User: The target is a DUF1540 domain-containing protein from Oscillospiraceae.

Target sequence: MSDLNCSVENCANNKRGFCCRPDIMVNGSDSESACQTFCANFIDRADGGASDAVDSSSPNRALDVHCKAENCVYNQSRACTADSVEINCTDVNGGQVKTECSTFRNKA

Starting nanobody, numbered sequentially along its chain: EVQLVESGGGLVQPGGSLRLSCAASGRTSSTQIMAWFRQAPGQEREFVAGIMVEYGSKLYADSVRGRFTNSRDNSKNTLYLQMNSLRAEDTAVYYCAAGNDVDSYNYFAEEKMDYWGQGTLVTVSS

Predicted complex (target, then binder):
Amino acid sequence: MSDLNCSVENCANNKRGFCCRPDIMVNGSDSESACQTFCANFIDRADGGASDAVDSSSPNRALDVHCKAENCVYNQSRACTADSVEINCTDVNGGQVKTECSTFRNKA
Amino acid sequence: EVQLVESGGGLVQPGGSLRLSCAASGRTSSTQIMAWFRQAPGQEREFVAGIMVEYGSKLYADSVRGRFTNSRDNSKNTLYLQMNSLRAEDTAVYYCAAGNDVDSYNYFAEEKMDYWGQGTLVTVSS
Repeated sequence: MSDLNCSVENCANNKRGFCCRPDIMVNGSDSESACQTFCANFIDRADGGASDAVDSSSPNRALDVHCKAENCVYNQSRACTADSVEINCTDVNGGQVKTECSTFRNKA
Repeated sequence: EVQLVESGGGLVQPGGSLRLSCAASGRTSSTQIMAWFRQAPGQEREFVAGIMVEYGSKLYADSVRGRFTNSRDNSKNTLYLQMNSLRAEDTAVYYCAAGNDVDSYNYFAEEKMDYWGQGTLVTVSS
């Protein structure tokens, strides 16, 4: 488990900077930088089906972070070993929300 | 190979609703990303709504947020777009598109789409 802070306020699972999911998946298997990673569980808050998200009313300060970004120093067998993880929203390319794991650190 | 067949387009009055469908057939393992794009006359094709099937990620363009709802029937491999509160500026040919690169941050980008439907015309007439 890692402490999680998420600044992606447009995500239906975000409540005051915490995530209401019990786990997340960080994708970007070939990532060499944080901006190539992303949260695969992002759901636009405007989605009419957002109420179907499990535990959307129960924010978690810590949760399981699964990660495909094997180049990250914190990735151990697709599980994040960082004590604290930060998911941020970056540039909206063409009107699309982009997330990233800002805790990502490329192996040397 | 994947085939995408759109349906549900037509003429509707402003404030009205339409539901578009996109049925995917063939090698459906290659349709893990599905999205709607639209192209109005004289405009570039633009992203409308998308879903990544495996993890349930969904995104809407700002211009349709709160009015359109994207959903997928997993058993039928069919993507739906419920369009409510339609406006004249929603008039366009709507395309269904599919891709499979779930591991790239730009997975809803037009250039990531490997398969495209023929398009269905939506006309919102005042």

Advisor: Nothing here is measured in a lab; all structures and outcomes are computer predictions.

User: What does S104V do in the binder's CDR3?

Advisor: Ser104 only grazes target Phe38. With valine, the modelled interaction gets much weaker, so the starting design remains the reference, the best so far. The variant has no reliable pose, and such a faint original contact does not explain the drop.

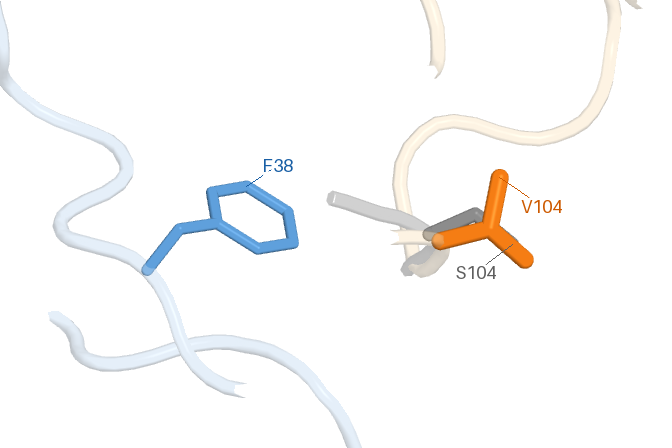
S104V beside target Phe38, overlaid on the reference pose, with the old side chain gray, the new one orange and target residues blue. Each close-up shows one of several predicted models, with close polar atoms joined by dashes; the text follows the consensus of the predictions, so the two can differ.

User: What about Y55R in CDR2?

Advisor: Tyr55 rests against target Met25 and Ala40 and hydrogen-bonds to Lys68. Arginine greatly weakens the modelled interaction. No dependable pose emerges, but it plausibly sacrifices ring packing while bringing a positive charge near the target's lysine.

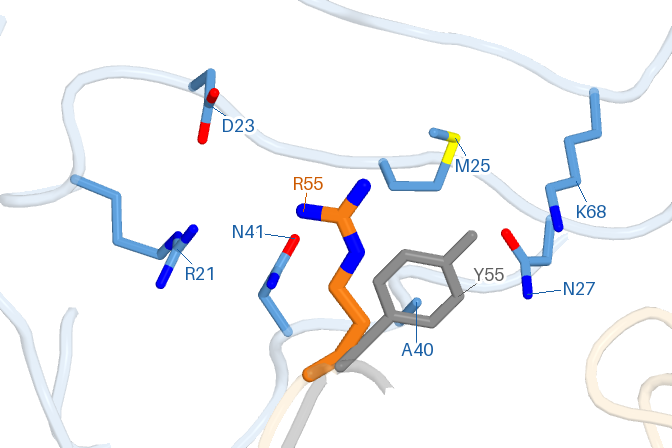
Y55R with target Met25, Ala40 and Lys68.

User: And G56S/V102I/Y105N?

Advisor: In CDR2, Gly56 brushes target Ile43. In CDR3, the Val102 backbone hydrogen-bonds to target Asn27, and Tyr105 lies against target Gln36, Phe38 and Lys98. The modelled interaction gets weaker, and the binder's placement is uncertain. Losing the ring may contribute, though the three effects cannot be separated.

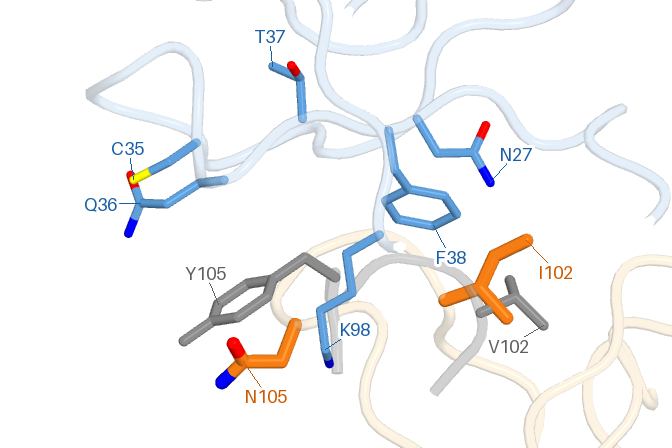
Y105N and V102I with target Asn27, Gln36, Phe38 and Lys98.

User: How does M52K/G56I/K58H fare in CDR2?

Advisor: Met52 touches target Ala40, and Gly56 skims Ile43. Lys58 pairs its backbone with target Phe42 and Asp44 and forms a salt bridge with Asp47. This variant's modelled interaction is far weaker, with no trustworthy pose. Mostly neutral histidine probably gives up the salt bridge, while added charge at 52 or bulk at 56 could also hurt.

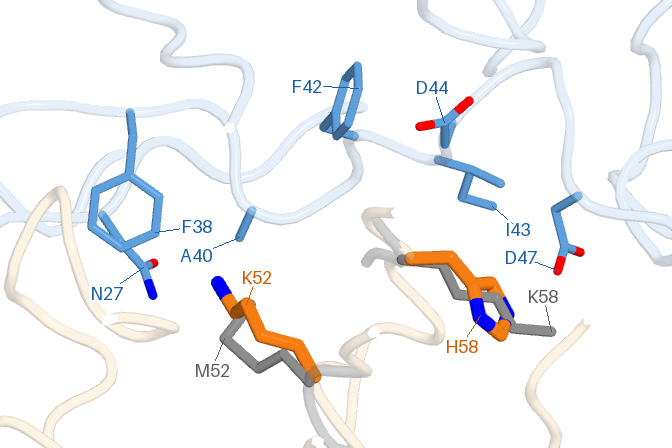
K58H and M52K, overlaid on the reference pose, near target Ala40, Phe42, Asp44 and Asp47.

User: What happens with Y105G?

Advisor: This removes the side chain that meets target Gln36, Phe38 and Lys98, and the modelled interaction weakens. The new geometry is unresolved, but glycine offers little packing surface and may loosen the loop.

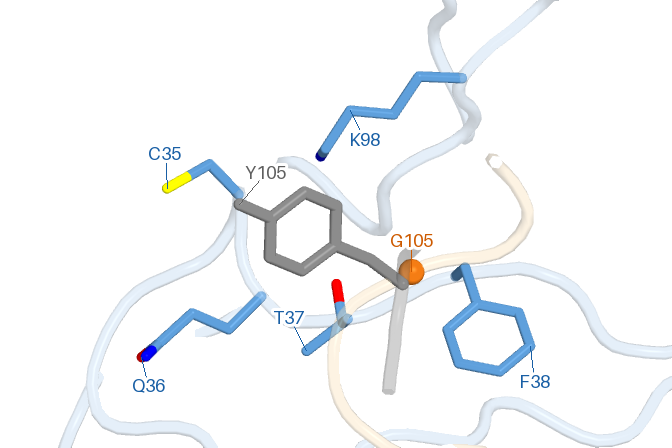
Y105G with target Gln36, Phe38 and Lys98.

User: What about D103E in CDR3?

Advisor: Asp103 hydrogen-bonds to the backbone of target Gly28 and Ser29, and to the serine's side chain. The modelled interaction gets stronger, making this variant the reference. Glu103 keeps the backbone bonds, lies against target Asn27 and Ser29, and adds a salt bridge to Lys68. Its extra methylene probably lets the carboxylate reach both the loop and the lysine.

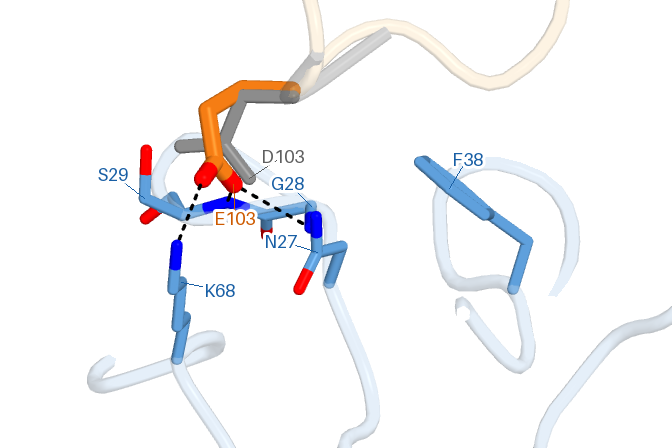
D103E with target Asn27, Gly28, Ser29 and Lys68.

User: How about S57G/K58A/L59N in CDR2?

Advisor: Ser57 hydrogen-bonds to the backbone of target Phe42, Lys58 bridges to target Asp47, and Leu59 contacts target Phe42 and Gln96. The result is a weaker modelled interaction.

Gly57 hardly reaches the target. Ala58 keeps its backbone bond to target Asp44 but loses the one to Phe42, along with the salt bridge. Asn59 trades packing for a hydrogen bond to the backbone of target Val97. These losses together apparently outweigh the gains, including a backbone bond between binder Asp62 and target Gly94.

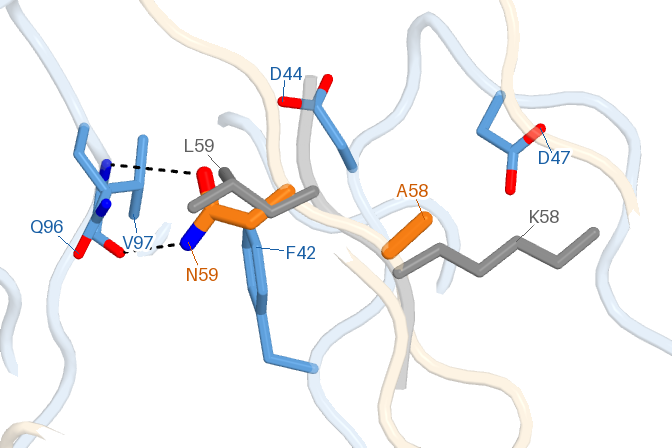
K58A and L59N with target Phe42, Asp44, Asp47, Gln96 and Val97.

User: What does T31I/Y105F do?

Advisor: Thr31 in CDR1 has no consistent target contact. Tyr105 touches target Gln36, Phe38 and Lys98, and in this reference its backbone also hydrogen-bonds to that lysine. The modelled interaction becomes much weaker. There is no reliable pose, and this pair alone cannot show which replacement is responsible.

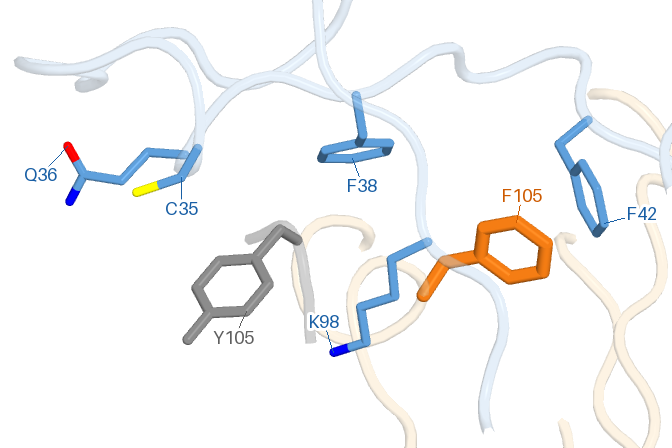
Y105F, overlaid on the reference pose, with target Gln36, Phe38 and Lys98.

User: And V102E/F108L in CDR3?

Advisor: Val102 bonds through its backbone to target Asn27, while Phe108 makes no lasting target contact. Replacing both sharply weakens the modelled interaction and leaves the pose in doubt. A second acid beside binder Glu103 might be unfavorable, or Phe108 might support the loop's shape.

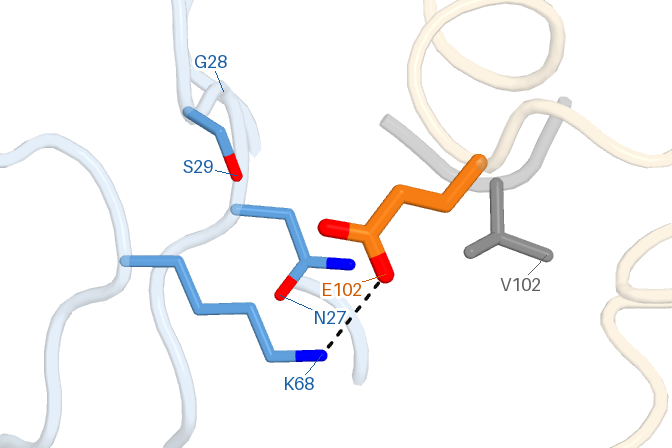
V102E with target Asn27, Gly28, Ser29 and Lys68.

User: What comes of S57N/E103N/N106S?

Advisor: Ser57 bonds to target Phe42, Glu103 engages target Gly28, Ser29 and Lys68, and Asn106 grazes target Lys98. Here the modelled interaction is far weaker. No placement is convincing, but neutral Asn103 cannot form the salt bridge, which is one possible cause.

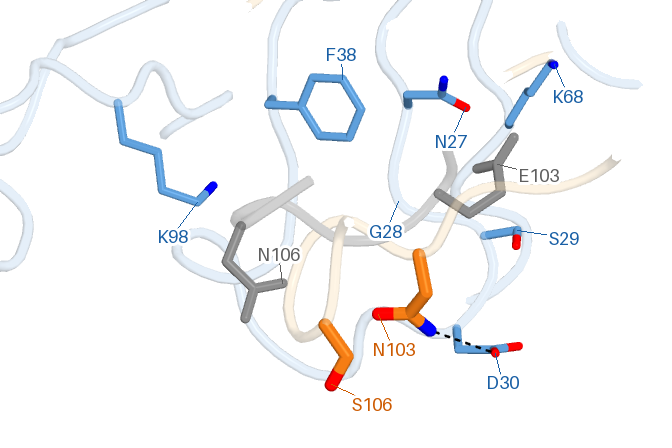
E103N and N106S with target Gly28, Ser29, Lys68 and Lys98.

User: What about Y105F alone?

Advisor: Only the hydroxyl goes from the ring that meets target Gln36, Phe38 and Lys98. The modelled interaction gets much weaker, without a dependable pose. In this reference, then, the drop does not require T31I. The contacts do not explain it, since Tyr105 makes its hydrogen bond to the target through its backbone.

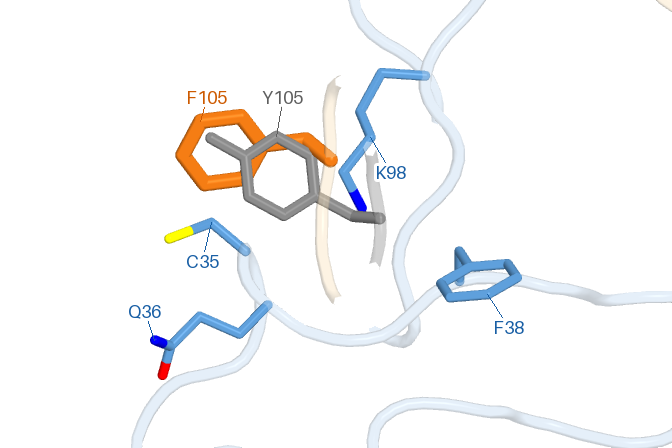
Y105F with target Cys35, Gln36, Phe38 and Lys98.

User: How does M52A/L59P/Y107V do?

Advisor: Met52 meets target Ala40, Leu59 meets target Phe42 and Gln96, and Tyr107 in CDR3 leans on target Phe38. A much weaker modelled interaction results, with no clear pose. Smaller side chains probably cover less of this hydrophobic surface, and proline may distort the neighboring backbone pairing.

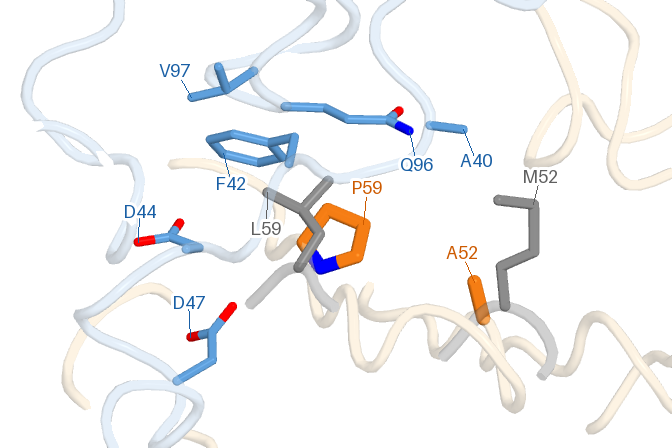
L59P and M52A with target Ala40, Phe42 and Gln96.

User: And S57M/L59V?

Advisor: Ser57 has its hydrogen bond to target Phe42, and Leu59 sits against target Phe42 and Gln96. The pair strengthens the modelled interaction and joins D103E in the reference.

Met57 spreads across target Phe38, Ala40 and Phe42 and pairs backbones with Ala40, while Val59 keeps the leucine's partners. Elsewhere, binder Lys58 gains contact with target Ile43, binder Tyr60 loses its backbone bond to target Asp44, and binder Tyr105 leaves target Phe38. Flexible, nonpolar methionine plausibly suits this patch, although neither replacement is tested alone.

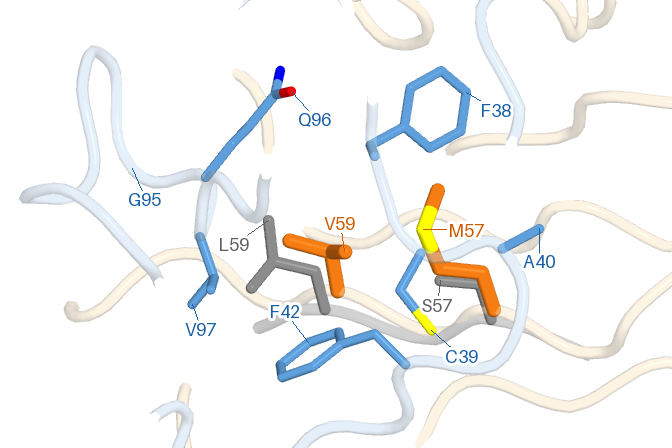
S57M and L59V with target Phe38, Ala40, Phe42 and Gln96.

User: What does N100D/Y105F/Y107L do in CDR3?

Advisor: Asn100 has no regular target partner, Tyr105 now rests only on target Gln36, and Tyr107 touches target Phe38. The modelled interaction gets stronger, and all three replacements enter the reference.

Phe105 and Leu107 keep the same partners and Asp100 gains none, so these contacts do not explain the improvement. Y105F is harmful alone in an earlier reference, which suggests that its effect depends on the surrounding residues or is offset by its companions.

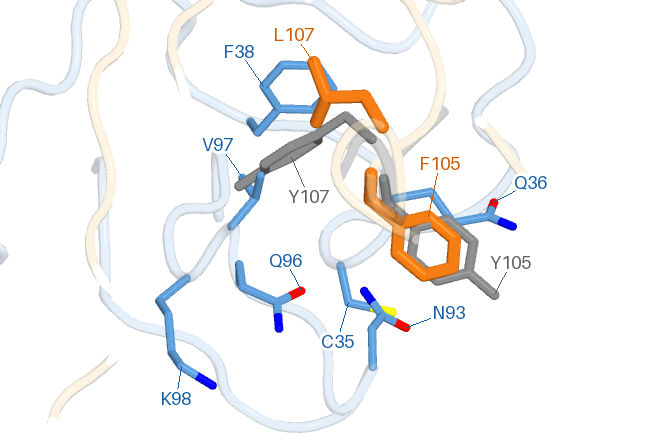
Y105F and Y107L with target Gln36 and Phe38.

User: What about E103D?

Advisor: Glu103 engages the target's Asn27 to Ser29 loop and Lys68. Returning to aspartate weakens the modelled interaction. Asp103 still hydrogen-bonds to target Gly28 and Ser29 but loses the salt bridge, supporting the idea that reach matters as well as charge.

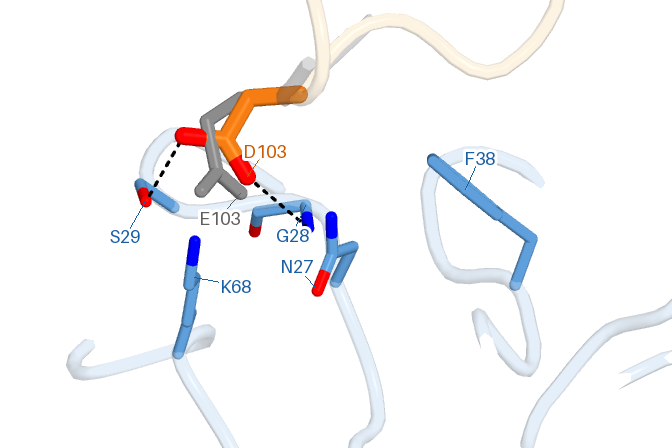
E103D with target Gly28, Ser29 and Lys68.

User: And M57S/F105Y?

Advisor: Met57 covers target Phe38, Ala40, Phe42 and Val97, while Phe105 touches target Gln36. The modelled interaction gets weaker, so the reference stands. Ser57 makes only a hydrogen bond to the backbone of target Phe42, whereas Tyr105 adds contacts with target Phe38, Asn93 and Gly95. Lost methionine packing is a likely cause, though it is not isolated.

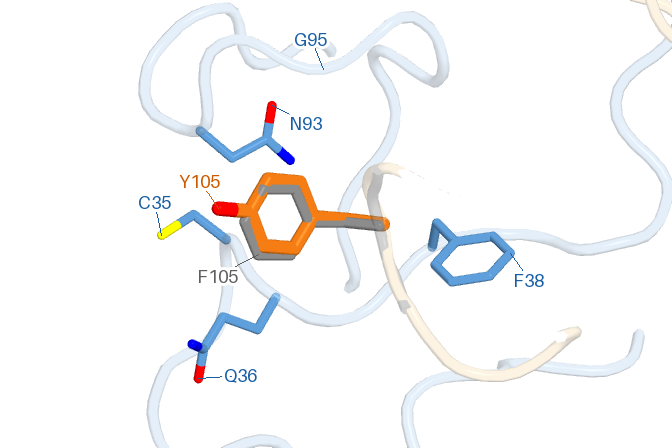
F105Y with target Gln36, Phe38, Asn93 and Gly95.

User: Which design is best overall, and what does this target want?

Advisor: The best carries S57M/L59V/N100D/D103E/Y105F/Y107L. Its modelled interaction is far stronger than the starting design's, and its interface is predicted with confidence.

Final sequence: EVQLVESGGGLVQPGGSLRLSCAASGRTSSTQIMAWFRQAPGQEREFVAGIMVEYGMKVYADSVRGRFTNSRDNSKNTLYLQMNSLRAEDTAVYYCAAGDDVESFNLFAEEKMDYWGQGTLVTVSS

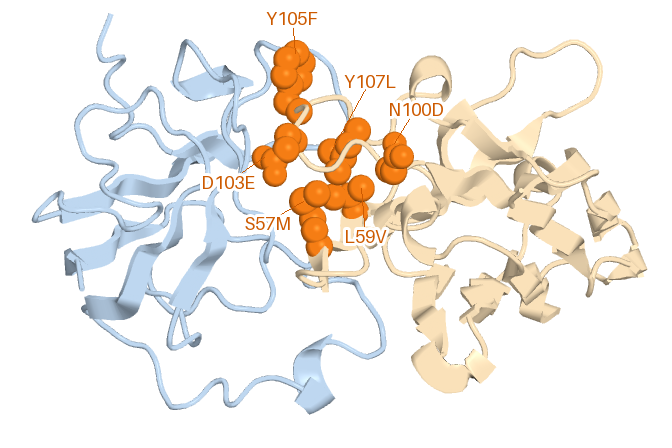
The final complex, with the target pale blue, the binder pale orange and side chains that differ from the start as orange spheres.

The predictions favor a CDR2 that pairs its backbone with the target's Ala40 to Asp44 stretch and covers the nearby nonpolar surface. That means methionine at 57 over target Phe38, Ala40 and Phe42, hydrophobic residues at 52 and 59, and tyrosine at 55 against target Met25 and Lys68.

They also favor complementary charges: a glutamate at 103 long enough to reach target Lys68, and lysine at 58 facing target Asp47. Framework Tyr60 and Arg65 engage target Asp47 and Asp44, respectively, though no variant tests them. In CDR3, the preferred combination has an aromatic ring at 105 against target Gln36, leucine at 107 on target Phe38, and phenylalanine at 108 by target Gln96 and Val97.

The predictions argue against arginine at 55, a shorter side chain at 103, valine at 104 and glycine at 105. Combined replacements also caution against stripping packing or charge from CDR2. The choice between tyrosine and phenylalanine at 105 needs to be judged together with the surrounding residues.